The target is the Activator of Hsp90 ATPase homologue 1/2-like C-terminal domain-containing protein from a Verrucomicrobiaceae bacterium.

Target sequence: MKFLTPTTLCILAVSSQAAPVEYVQEIRVTAPPEAVWDALTMPELVKKWHMAPLQKIELKKGGRIIYARDGKVLISGTITEIEPEVKLSHTFRFGAADHPDTGTDGDTVVTYTLRQDGKDTVLKLVHSGFTEKNQTYTNVTGGWPFILKKLKVALEPAPSP

Starting minibinder: QSSSSSSEERELRRLRAFARFAVQQLIRAIRADGDDDDEDELEDALDWYRDFMQEMLDFFQEQAEEQ

Backbone model:
Amino acid sequence: MKFLTPTTLCILAVSSQAAPVEYVQEIRVTAPPEAVWDALTMPELVKKWHMAPLQKIELKKGGRIIYARDGKVLISGTITEIEPEVKLSHTFRFGAADHPDTGTDGDTVVTYTLRQDGKDTVLKLVHSGFTEKNQTYTNVTGGWPFILKKLKVALEPAPSP
Amino acid sequence: QSSSSSSEERELRRLRAFARFAVQQLIRAIRADGDDDDEDELEDALDWYRDFMQEMLDFFQEQAEEQ
């Protein structure tokens, strides 16, 4: 006797222990990688697209990254990988670094990877480190399509007639 | 205009759920930093939620008008 959909069973079996639980999205931006990098790392540009202002970023491995509004820390993390204009990866939790409620089952990781393609940049976003695809996973990652749309719009000039 | 597209309604529902969850996390962050303050800071968080929701609705409305 066989399962009705072997493809579905294979996916579930693979994801039970080893497969990462992560959100992945790519966007194509008509801008050079330097401009996309600046939009990820410069507070004046981050505020055009991110849900929270960038209060602090130390551009080095082990540096802190802090998003805050009106002096309240909303998101905090530590930079785990950094290659200027190529890759930025940082841990992610809601609240300050010592806050007991991470908003997830532990810290997660946000990774931006930039690849130049002619006059465009392909930005790949990976939000990883979730333990399972539950309601919290959906709520935390469900905004990425809107946020990345804002990033693209902020980087591209308005279309001219 | 009869713009009852199910894909637009589904996307808007996902964004509302995200925004509601983000406000919950903002409130928890405020309380953790402010030693359980629940007065003016909570009111400010709710104002930000309304502004954020309005910004999202305006963004999608502009996209629909431009087609």
């Amino acid at each position: 006797m066989k399962f009705l959909t072997p493809t579905t069973l294979c996916i579930l079996a693979v994801s039970s222990q080893a497969a990462p639980v992560e959100y992945v999205q790519e966007i194509r931006v008509t801008a050079p990688p330097e401009a996309v990098w600046d939009a990820l790392t410069m507070p004046e540009l981050v505020k055009k697209w991110h849900m929270a202002p960038l209060q602090k970023i130390e551009l080095k491995k082990g540096g802190r990254i802090i998003y805050a509004r009106d002096g309240k820390v909303l998101i905090s993390g530590t930079i785990t990988e950094i290659e200027p204009e190529v890759k930025l990866s940082h841990t992610f939790r809601f609240g300050a670094a010592d806050h007991p409620d991470t908003g997830t089952d532990g810290d997660t990781v946000v990774t931006y990877t930039l690849r130049q393609d002619g006059k465009d940049t392909v930005l790949k976003l990976v939000h990883s480190g979730f333990t399972e695809k539950n309601q919290t996973y959906t709520n935390v990652t469900g905004g990425w399509p809107f946020i990345l749309k804002k990033l693209k719009v902020a980087l591209e000039p308005a279309p001219s007639p | 205009q009869s713009s009852s597209s199910s894909s637009e309604e589904r996307e808007l529902r996902r964004l509302r759920a995200f925004a509601r969850f983000a406000v919950q996390q903002l409130i928890r962050a405020i309380r953790a930093d402010g030693d359980d303050d629940d007065e003016d800071e909570l009111e400010d968080a709710l104002d930000w939620y309304r502004d954020f929701m309005q910004e999202m609705l305006d963004f999608f409305q502009e996209q629909a008008e431009e087609q």

All structures and effects on binding described here are computed predictions, not measurements.

## Variant 1: A17L and W48Y

The A17L and W48Y substitutions compromise predicted affinity, and the model cannot place this binder confidently. In the starting design, A17 on helix 1 has no stable target contact, while W48 on helix 2 lies against target M51, R69 and L74. A smaller tyrosine may cover that patch less well, though the added leucine could also be responsible. The start remains the working design.

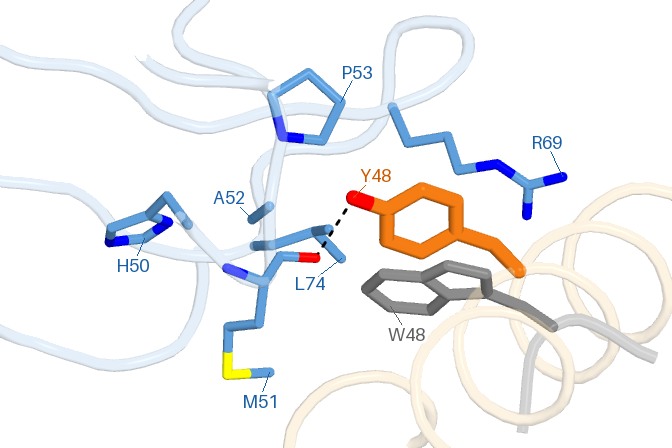
W48Y near target M51, R69 and L74, with the old side chain gray, the new one orange and target residues blue. Throughout, dashed lines are the polar contacts of just the one model drawn; only those that persist from model to model count as bonds in the text.

## Variant 2: R14W and F21M

With R14W and F21M, both on helix 1, the modelled complex seems more loosely bound and its arrangement becomes uncertain. Binder R14 only grazes target G142 and P145, whereas F21 rests on target F94, N139 and V140. Either losing a flat ring or adding a bulky tryptophan could hurt. Neither is kept.

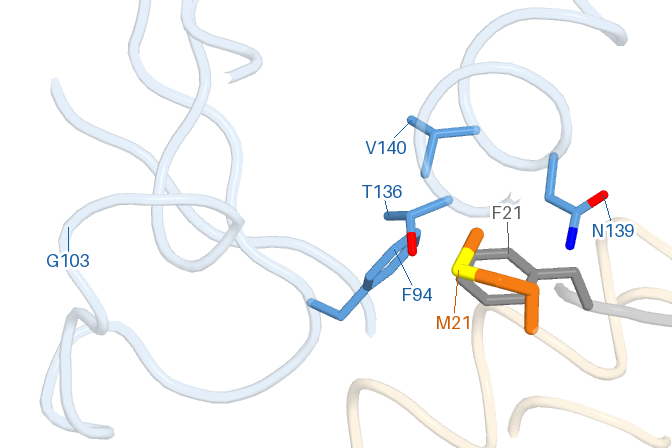
F21M beside target F94, N139 and V140.

## Variant 3: F18M and D33T

The predicted effect of F18M and D33T on binding is negative, leaving no reliable placement. On helix 1, F18 meets target M51 and G143, while D33 just brushes target K72. Glycine leaves room for a ring to approach the backbone, and flexible methionine may fill that space poorly, although D33T cannot be excluded. Both are dropped.

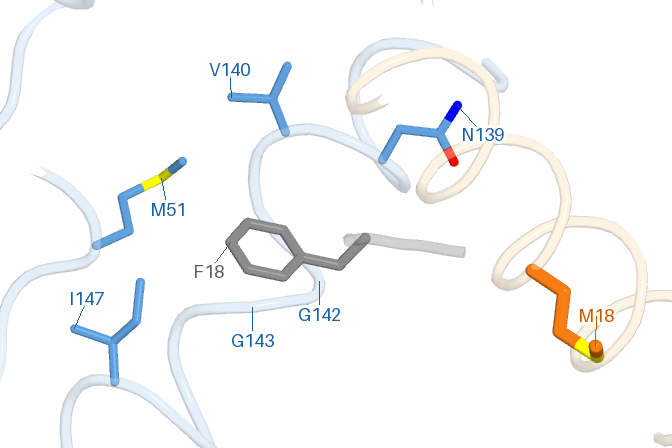
F18M, overlaid on the earlier design's pose, near target M51 and G143.

## Variant 4: Q25D, E41Q and F60Q

The Q25D, E41Q and F60Q variant probably binds worse, according to the model, which finds no convincing complex. Originally, Q25 on helix 1 contacts target F94; on helix 2, E41 forms a salt bridge with target K72 and F60 touches target F146. The substitutions put a charge beside a ring, remove an ion pair and replace an aromatic with a polar group. Any could matter, and none is retained.

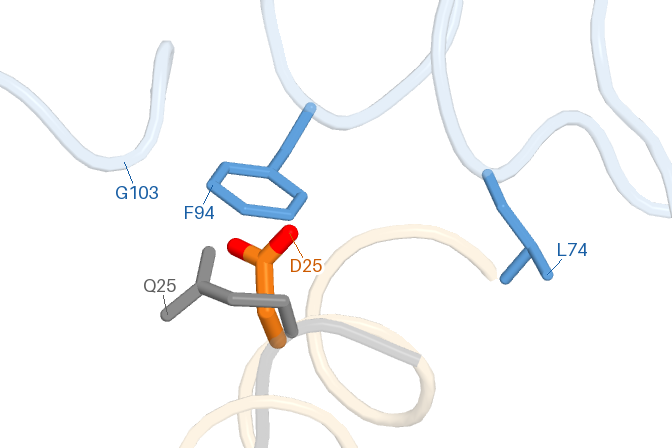
Q25D, superimposed on the earlier design's pose, near target L74, F94 and G103.

## Variant 5: L15A

Here L15A, on helix 1, is examined. Predicted binding is enhanced by it. Leucine leans on target F146, whereas alanine only skims target G142. Elsewhere, binder F18 gains target N139 and binder F21 gains target G103, while binder E41 stops packing against target K72. Trimming a side chain may let the helix settle better, even at the cost of a hydrophobic contact. This becomes the working design.

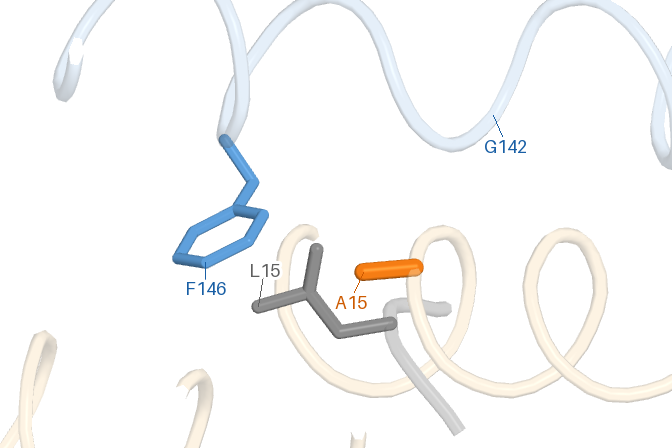
L15A beside target G142 and F146.

## Variant 6: E11I and M56K

The E11I and M56K substitutions severely compromise predicted affinity, with no dependable binding geometry. In the working design, E11 on helix 1 hardly reaches target P145, while M56 on helix 2 sits against target F146. Burying a lysine charge in that nonpolar contact is a plausible cause, but it is not tested alone. Both are discarded.

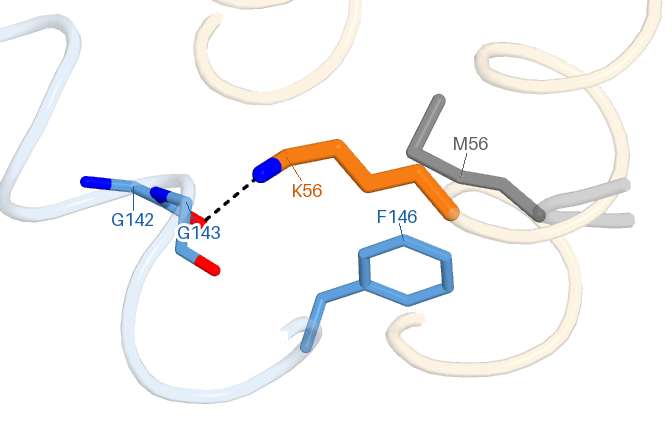
M56K near target G142, G143 and F146.

## Variant 7: R28K and F59M

With R28K and F59M, the modelled complex seems just as tightly bound. On helix 1, lysine preserves arginine's salt bridge to target D101. On helix 2, methionine keeps phenylalanine's contacts with target F146 and K149 and adds K150, although binder F60 loses target F146. Conserving charge at one site and hydrophobic reach at the other appears sufficient. The working design is unchanged.

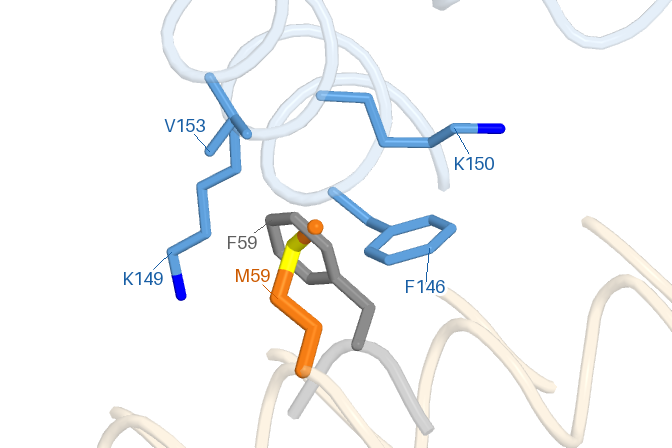
F59M among target F146, K149, K150 and V153.

## Variant 8: F59T

The predicted effect of F59T on binding is strongly negative, and the binder's position becomes uncertain. Threonine is short, polar and poorly suited to helices, so it probably cannot replace phenylalanine against target F146 and K149. Given the tolerance of methionine, this position seems to need a large nonpolar side chain, not necessarily a ring. F59 stays.

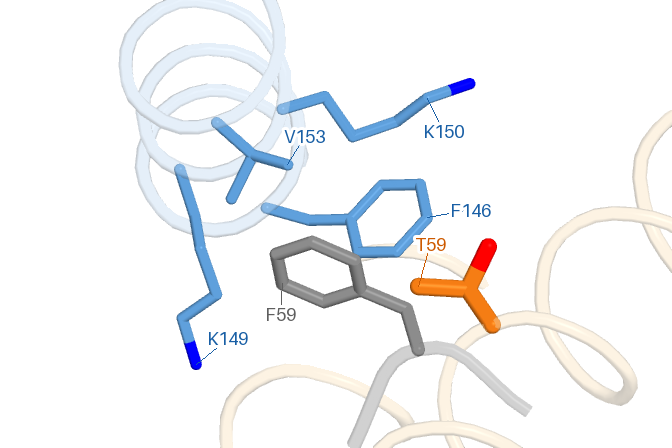
F59T facing target F146, K149, K150 and V153.

## Variant 9: A32L

The A32L variant is predicted to bind about equally well. Both alanine and leucine at this helix 1 position touch target H99, and the salt bridge from binder R28 to target D101 disappears. The extra bulk finds no new partner and is not adopted.

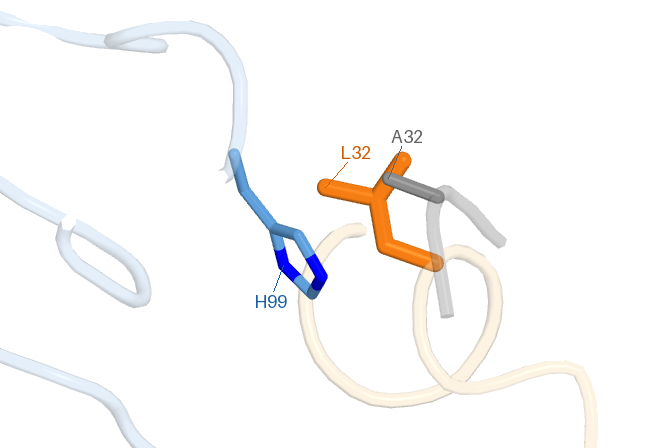
A32L next to target H99.

## Variant 10: E9R and R14G

Here E9R and R14G, both on helix 1, are examined. Modelled binding is enhanced by the pair. Position 9 has no lasting target contact either way. R14 presses on target G142, while glycine lightly touches G142 and G143.

The binder shifts: its A15, F18 and F21 gain target F146, F94 and T136, respectively. In exchange, F18 gives up target N139 and G142, and F21 gives up target G103. Removing bulk may permit a better fit, though the charge reversal could contribute. Both enter the working design.

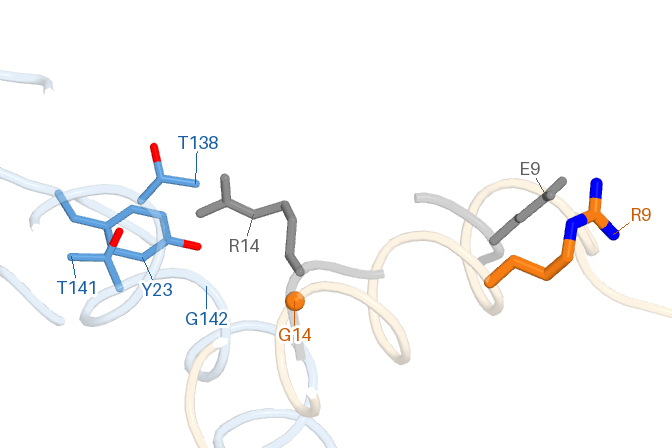
R14G and E9R, shown with target T138, T141 and G142.

## Variant 11: A17R, D44S and F52Y

The A17R, D44S and F52Y substitutions boost predicted affinity. On helix 1, arginine lies along target N139, which alanine scarcely reaches. On helix 2, serine meets target K72, where aspartate has no consistent contact, and tyrosine keeps phenylalanine's contact with target M51 while adding F146. Each extends the interface, so the credit cannot be divided. All are carried forward.

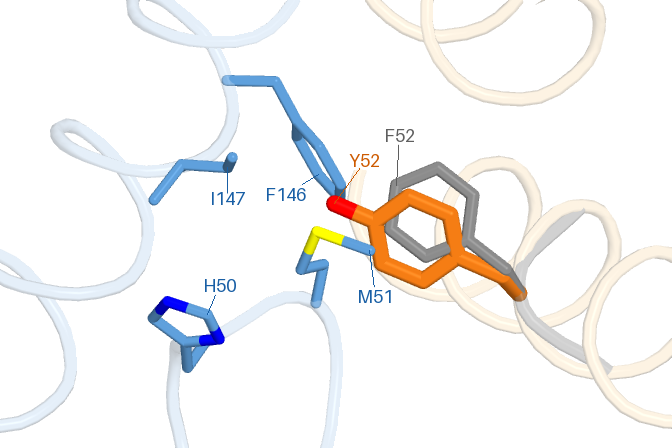
F52Y near target M51 and F146.

## Variant 12: A29I and F60Y

With A29I and F60Y, the modelled complex seems more tightly bound. On helix 1, A29 contacts only target H99, while isoleucine spans target F94, H99 and D101. On helix 2, tyrosine retains phenylalanine's contact with target F146. Binder R28 also gains a salt bridge to target D101, while binder E11 leaves target P145. Isoleucine filling space beside the target loop is an appealing explanation, but tyrosine may help too. Both join the working design.

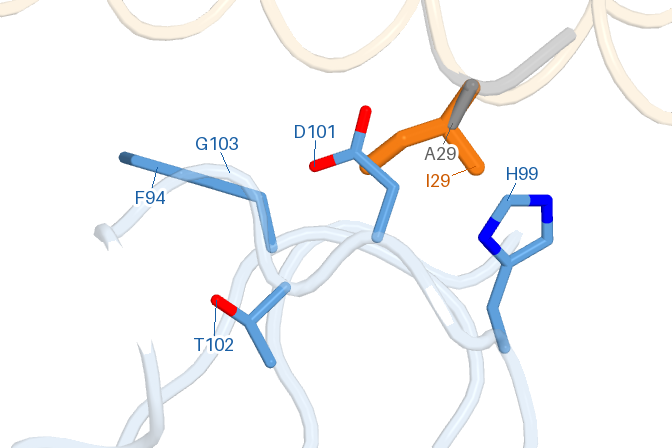
A29I against target F94, H99 and D101.

## Variant 13: A32R and E41L

The predicted effect of A32R and E41L on binding is neutral. Binder A32 now barely meets target H99, whereas arginine forms a salt bridge with target D101. On helix 2, leucine rests against target K72, which glutamate only grazes. These contacts may be too exposed to add much, and neither substitution is kept.

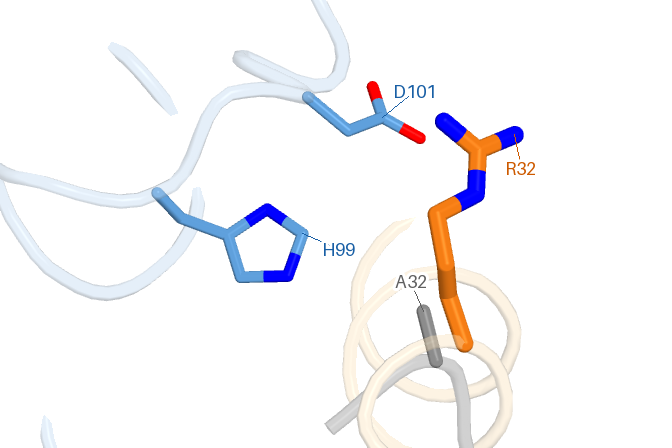
A32R near target H99 and D101.

## Variant 14: L26M

The L26M variant probably binds about equally well in the model. Leucine on helix 1 touches target L74 and F94, while methionine keeps only L74. A similarly sized nonpolar side chain seems adequate here. L26 remains.

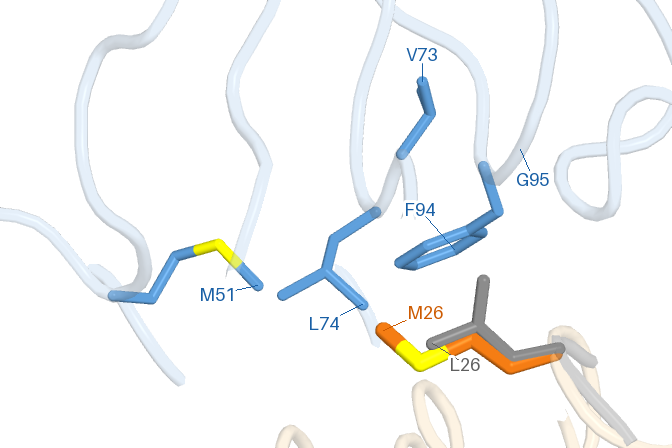
L26M beside target L74 and F94.

## Variant 15: A32R

Here A32R is examined alone. Predicted binding is essentially unaffected by it. Arginine again replaces a faint contact with target H99 by a salt bridge to target D101. Binder R28 already pairs with that aspartate, so a second positive charge may be redundant. Alanine stays.

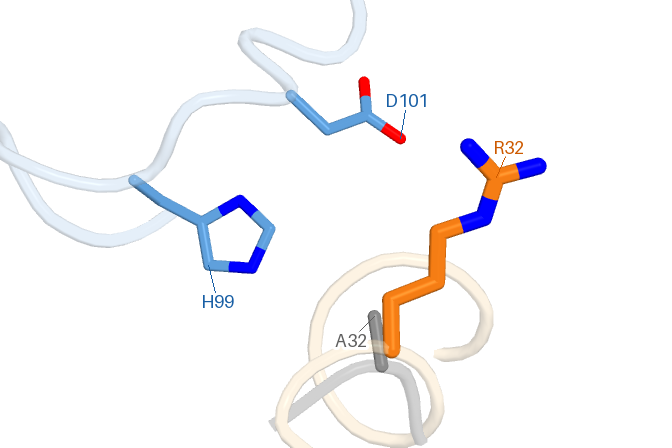
A32R on its own, with target H99 and D101.

## Variant 16: Q63E

The Q63E substitution spares predicted affinity. Near the end of helix 2, glutamine brushes target K149 and V153, while glutamate brushes only V153. The new charge forms no salt bridge with the lysine, and it is not adopted.

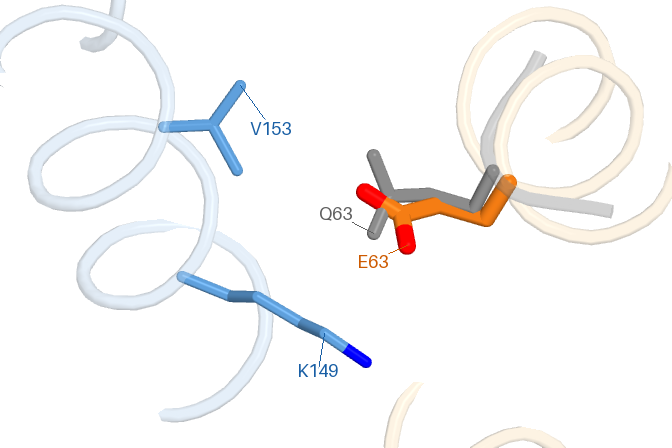
Q63E near target K149 and V153.

## What the predictions favor

The best design is variant 12, carrying E9R, R14G, L15A, A17R, A29I, D44S, F52Y and F60Y. It has a confidently modelled interface and is predicted to bind far better than the start.

Final sequence: QSSSSSSERRELRGARRFARFAVQQLIRIIRADGDDDDEDELESALDWYRDYMQEMLDFYQEQAEEQ

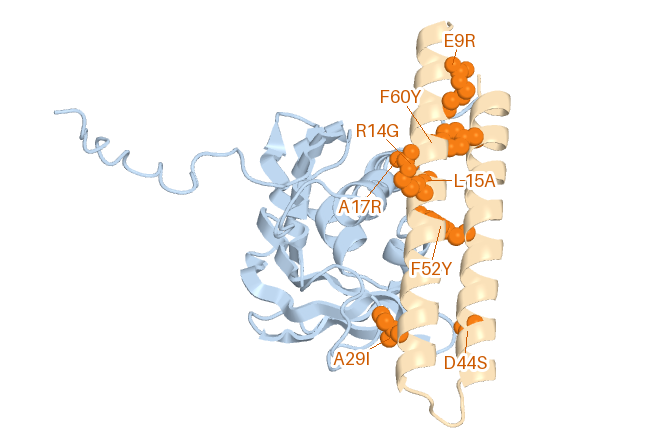
The final complex, with the target pale blue, the binder pale orange and side chains that differ from the start as orange spheres.

The predictions favor broad nonpolar coverage of target M51, L74, F94 and F146. On binder helix 1, aromatic F18 and F21 and aliphatic L26 and I29 surround target F94. On helix 2, W48 and Y52 cover target M51, while Y52, M56, F59 and Y60 gather around target F146. Methionine appears acceptable at binder positions 26 and 59.

Small residues are favored near target G142 and G143, at binder position 15 and probably 14. Around the edge, binder R17 lies against target T138 and N139, and complementary charges pair binder E11, R28, D40, D51 and E55 with target K149, D101, K72, R69 and K150, respectively.

The predictions argue against a short polar residue at binder position 59. Less certainly, since those substitutions come in groups, they discourage polar or charged residues at 56 and 60 and shrinking or removing the rings at 18, 21 and 48. Extra bulk or charge at the binder's peripheral positions 32, 41 and 63 brings no predicted gain.